# An antibody Fv against a STAS domain: side chains at a mixed surface

The site on this STAS domain-containing protein posed a problem of mixed chemistry. Helical leucines lay among acidic residues, arginines and exposed backbone, so a binder had to cover nonpolar surface while leaving polar groups with either water or a partner.

Target sequence: MPSHENASAGSSADDSLVVARRHIDGVTVLTVTGEVDLLTVADFTAALGSVPPGPLALDLTGVTFLDSSGINAILRASGKVEAAGDRLLVIADIADETDTVGRPLRLSGADELLTFAPSVTAALARLR

Starting Fv: VH: EVQLQQSGAELVKPGASVKLSCTSSGFTSTIVVYQWVKQRPEEGLEWIGRILVLVGLTKYDPKFQGKATITVDTSSNTAYLQLNSLTSEDTALYYCTRHDLNGGGPLDYWGQGTLVTVSA VL: DIQMTQSPASLSASVGETVTITCRASGNIVYSVSWFQQKQGKSPQLLVYSASFLTDGVPSRFSGSGSGTQYSLKINSLQPEDFGTYYCQHSDYDTSTFGGGTKLEIK

Antibody residues carry HC (heavy chain) or LC (light chain), and residues without a prefix belong to the target. Numbering runs sequentially along each chain and follows no antibody scheme. However reasonable they look, all structures and outcomes here were computed, not measured.

In the starting model, the HC loops rested mainly on L75, R76, A83, L113 and their neighbours, while the LC reached I94 to E97, R106, L107 and the stretch around E112. Each variant was compared with the parent sequence, the best design at that point.

## The LC CDR1 edge

LC S32A removed the hydroxyl from a serine that only grazed D111 and E112. The variant scored below the parent sequence. Alanine rested against E112 and hydrogen bonds appeared elsewhere, but LC Y31 lost its hold on E97 and LC V30 left A95. A small polar residue may suit this acidic spot better.

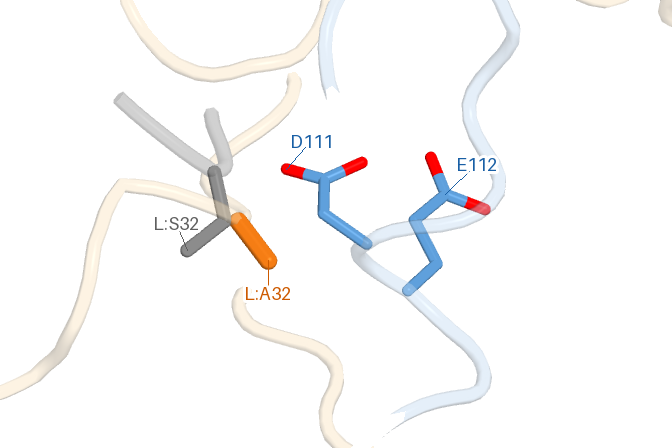
LC S32A beside D111 and E112, with the old side chain gray, the new one orange and target residues blue. Throughout, dashed lines are the polar contacts of just the one model drawn; the description keeps to bonds found in a majority of the models.

LC Y31N shortened a tyrosine that lay across A95, E97 and R106 and hydrogen-bonded to E97 and the A95 backbone. This gave a poorer predicted binder. Asparagine merely brushed A95 and R106, and was probably too short to replace the ring's contacts. Neither CDR1 change was kept.

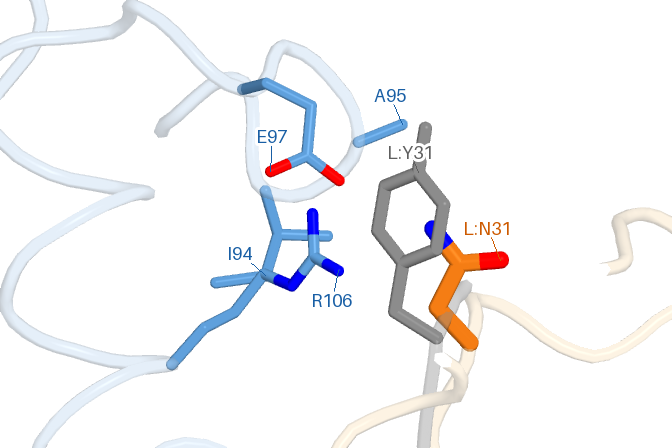
LC Y31N with I94, A95, E97 and R106.

## HC CDR3 beside L107 to G109

HC P106L replaced a proline in marginal contact with L107, S108 and G109. It scored above the parent sequence and was carried forward. Leucine's contact with the same residues was just as faint, so the contacts did not explain the gain. Releasing proline's backbone constraint may have let the loop settle more favorably.

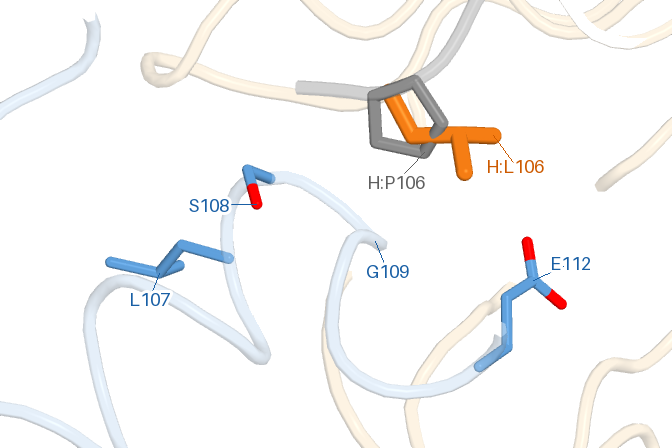
HC P106L near L107, S108, G109 and E112.

## LC CDR3 and CDR2 at the charged patches

LC D94W put a large aromatic ring in place of an aspartate that formed a salt bridge with R87. The result was a poorer predicted binder, and aspartate stayed. Tryptophan lay against R87 and LC Y93 picked up T115, but the added packing apparently did not repay the lost charge pair.

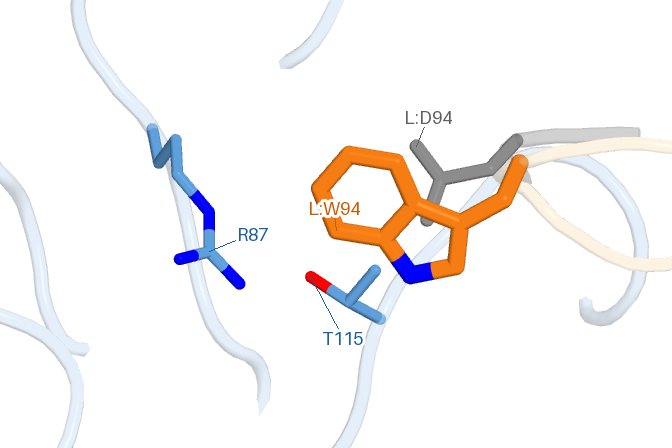
LC D94W with R87 and T115.

LC S50A altered a serine that hydrogen-bonded to R106 through both its backbone and its side chain. This variant scored below the parent sequence and was dropped. Alanine still touched R106 but without those bonds, and HC L57 lost contact with E82. The arginine seemed to need a polar partner here.

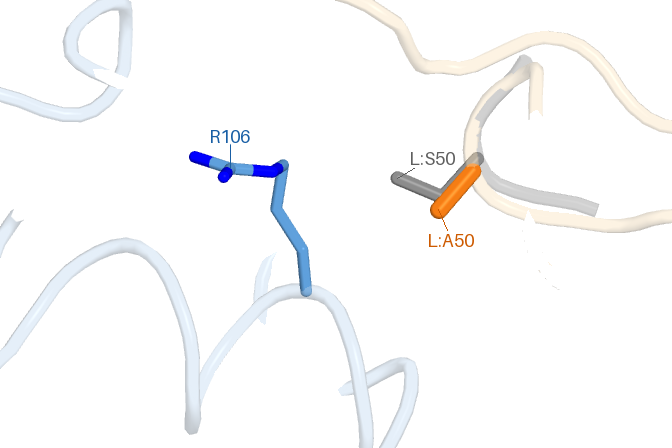
LC S50A next to R106.

LC Y93S removed a ring that contacted E82, R87, L113 and L114; the tyrosine also hydrogen-bonded to E82 and, backbone to backbone, to E112. The variant was a better predicted binder and became the parent sequence. Serine paired its backbone with that of L114 and bonded to T115 through both backbone and hydroxyl. HC K59 gained a salt bridge with E82, although LC Y31 lost its hydrogen bonds to A95 and E97. The smaller residue probably let the loop fit along the target's backbone while freeing E82 for the lysine.

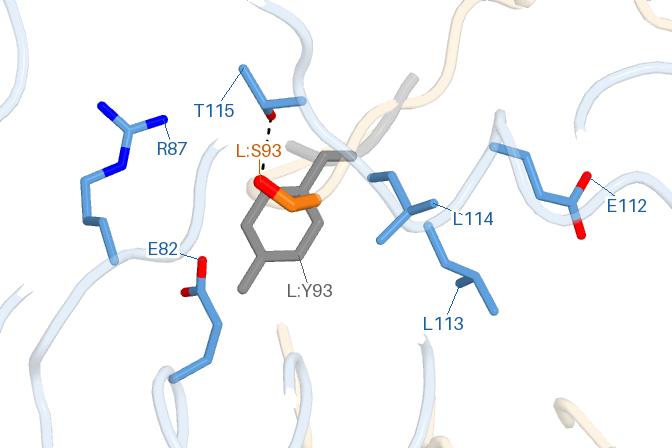
LC Y93S among E82, R87 and E112 to T115.

## Polar contacts at E112 and E97

HC H99Y enlarged a histidine that hydrogen-bonded to E112. It scored below the parent sequence, which therefore kept histidine. Tyrosine lost the bond and only skimmed E112 and L113. The longer ring may have been hard to accommodate, so the missing bond was not necessarily the cause.

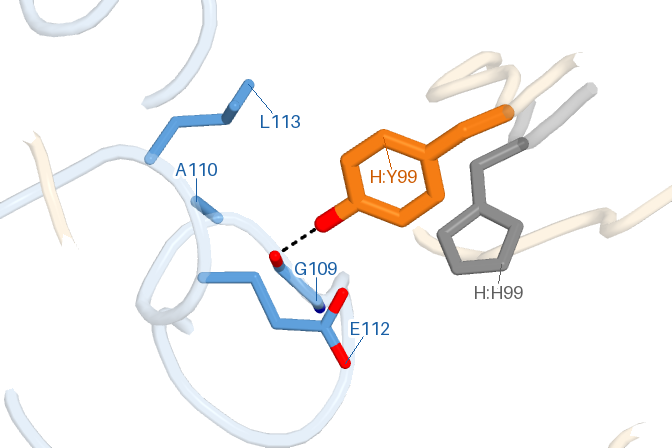
HC H99Y with G109, A110, E112 and L113.

LC S52N exchanged a serine hydrogen-bonded to E97 and R106 for an amide. Predicted binding was essentially unchanged, and serine was retained. Asparagine bonded to the same partners, suggesting that either small polar side chain could do the job.

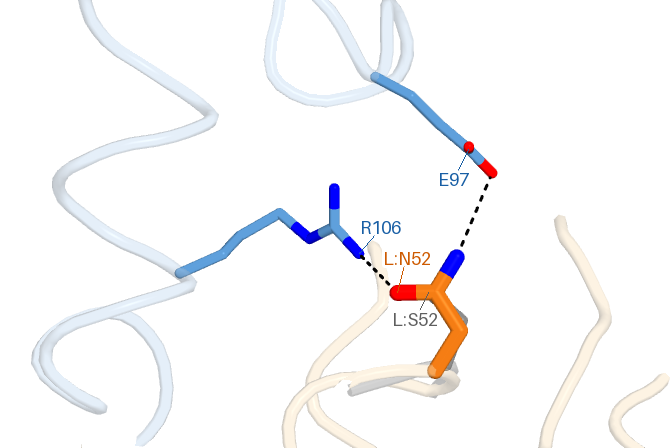
LC S52N with E97 and R106.

## The middle of HC CDR3

HC G103L added a branched side chain where glycine had made only glancing contact with L107. The variant scored above the parent sequence and replaced it. Leucine reached a patch formed by D67, S68, I71 and P104, and neighbouring HC N102 gained a backbone hydrogen bond with S108. HC L52 and HC L54 also added contacts, while HC V55 left G79 and LC S52 lost its bond to R106. Covering the nonpolar surface of I71 and P104 was a likely source of the gain.

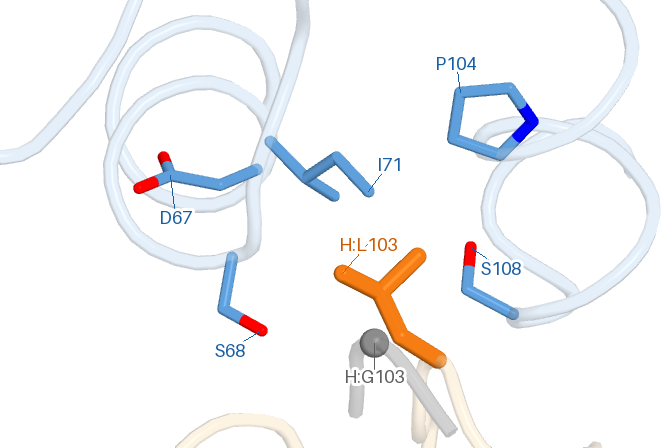
HC G103L with D67, S68, I71, P104 and S108.

## The LC aromatics over L107

LC F53L replaced a ring that rested on E97, R106 and L107. It scored level with the parent sequence and was not adopted. Leucine held R106 and L107 but not E97, and LC S52 regained its bond to R106. An aliphatic side chain appeared sufficient here.

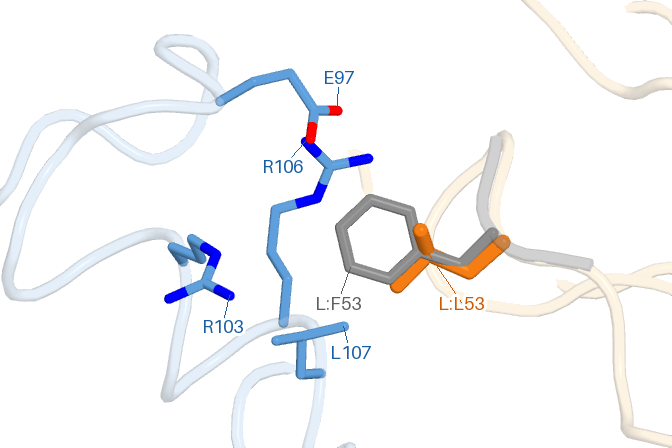
LC F53L near E97, R103, R106 and L107.

LC Y49A truncated a framework tyrosine that leaned on L107 and hydrogen-bonded to its backbone. The variant was neither a better nor a poorer predicted binder, so tyrosine remained. Alanine had no lasting target contact. HC L101 took over from HC L52 against L113, and HC L103 lost I71. These shifts did not explain the tolerance, but the tyrosine seemed to matter less than its contacts implied.

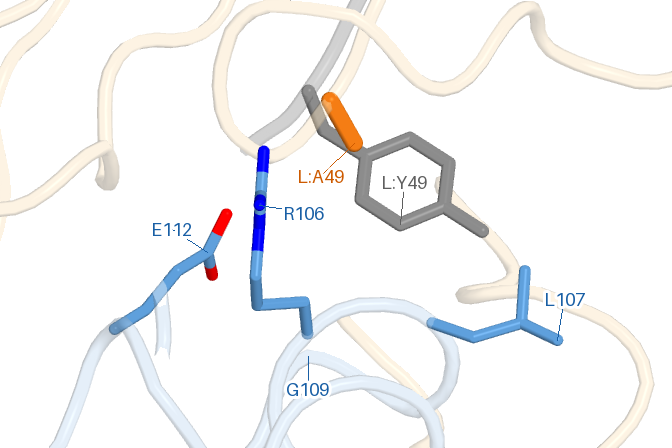
LC Y49A with R106, L107, G109 and E112.

## Side chains facing the glutamates

HC H99L substituted a nonpolar residue for the histidine bonded to E112. This scored about the same as the parent sequence and was not kept. Leucine scarcely reached E112, and HC L52 lost L113. The hydrogen bond thus looked dispensable, pointing to size or shape as tyrosine's earlier problem, although the parent sequence had changed in between.

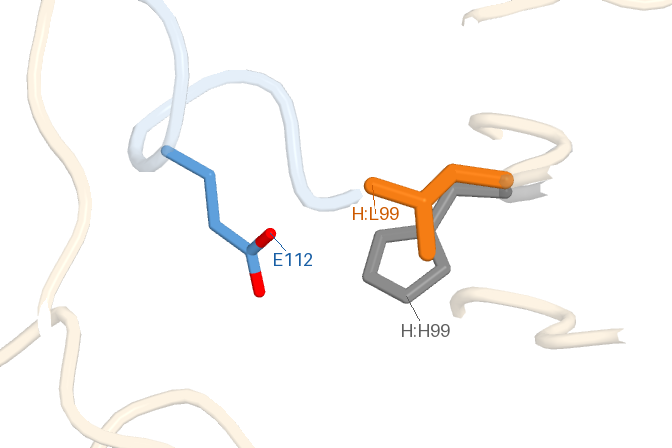
HC H99L beside E112.

LC Y31K introduced a positive charge where tyrosine now contacted I94, A95 and R106. Predicted binding held steady, and the parent sequence stood. Lysine kept contact with A95 and R106 and formed a salt bridge with E97, but sat near the like charge of R106, while LC S52 and LC F53 lost E97. Gains and costs plausibly cancelled. Lysine had the reach that asparagine lacked, though asparagine had been compared with a tyrosine that still made hydrogen bonds.

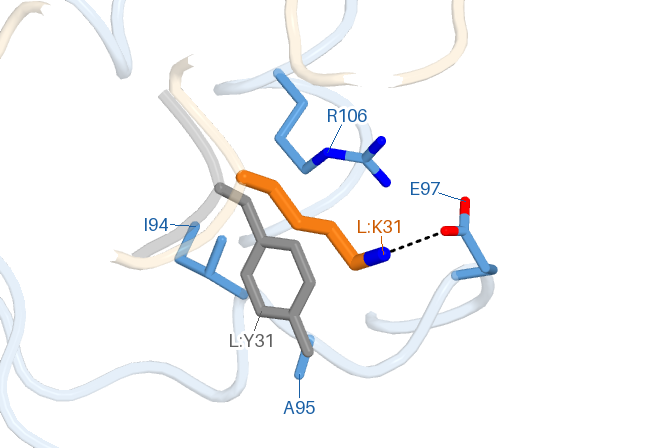
LC Y31K among I94, A95, E97 and R106.

## HC CDR3 near S108

HC N102S shortened a residue whose backbone hydrogen-bonded to that of S108. The variant scored on a par with the parent sequence and was set aside. Serine preserved the bond, as expected for a main-chain interaction. HC L106 lost contact with G109 and LC F53 with E97, apparently at little cost.

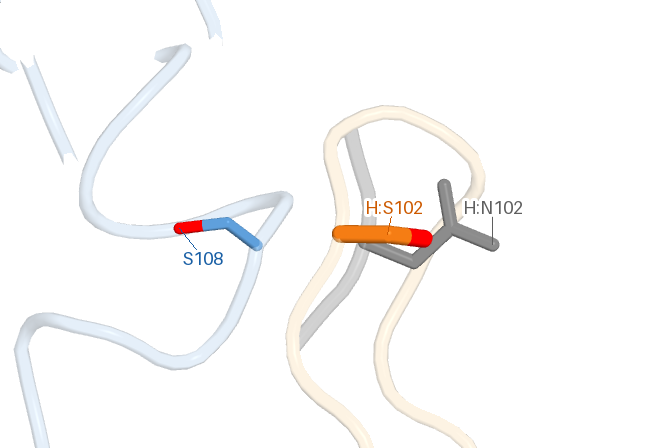
HC N102S next to S108.

HC D100N neutralized an aspartate at the fringe of S108. It made no appreciable difference to predicted binding, and aspartate stayed. Asparagine had no consistent contact with the target, so the charge at this position probably contributed little.

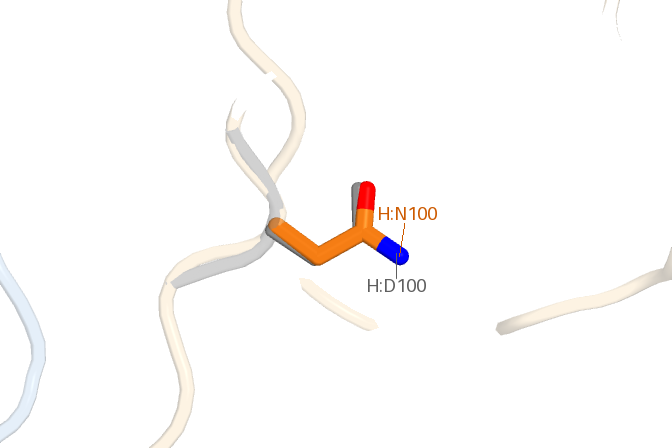
HC D100N, with no target residue near enough to draw.

## The whole interface

The best design combined HC G103L+P106L with LC Y93S and was a far better predicted binder than the starting Fv.

Final Fv: VH: EVQLQQSGAELVKPGASVKLSCTSSGFTSTIVVYQWVKQRPEEGLEWIGRILVLVGLTKYDPKFQGKATITVDTSSNTAYLQLNSLTSEDTALYYCTRHDLNLGGLLDYWGQGTLVTVSA VL: DIQMTQSPASLSASVGETVTITCRASGNIVYSVSWFQQKQGKSPQLLVYSASFLTDGVPSRFSGSGSGTQYSLKINSLQPEDFGTYYCQHSDSDTSTFGGGTKLEIK

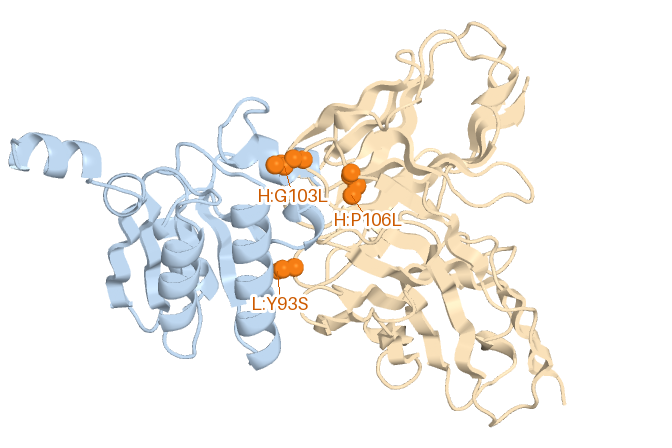
The final complex, with the target pale blue, the binder pale orange and side chains that differ from the start as orange spheres.

The predictions favored a leucine at HC 103 reaching I71 and P104, and leucine over proline at HC 106. In the final model, HC V33, HC R50 and HC L52 covered L113, and HC I31 and HC L54 covered L75, though none of these was varied. Backbone hydrogen bonds tied HC CDR3 to L107 and S108, and LC CDR3 to E112 and L114.

At the polar surfaces, the predictions favored serines: at LC 93 along L114 and T115, at LC 50 against R106 and at LC 32 beside D111. They also favored aspartate at LC 94 for R87 and a long side chain at LC 31. The changes to avoid were alanine at LC 32 or LC 50, a short amide at LC 31, and a large aromatic at LC 93, LC 94 or HC 99. LC 49, LC 52, LC 53, HC 100 and HC 102 each tolerated the one substitution tried, without predicted benefit.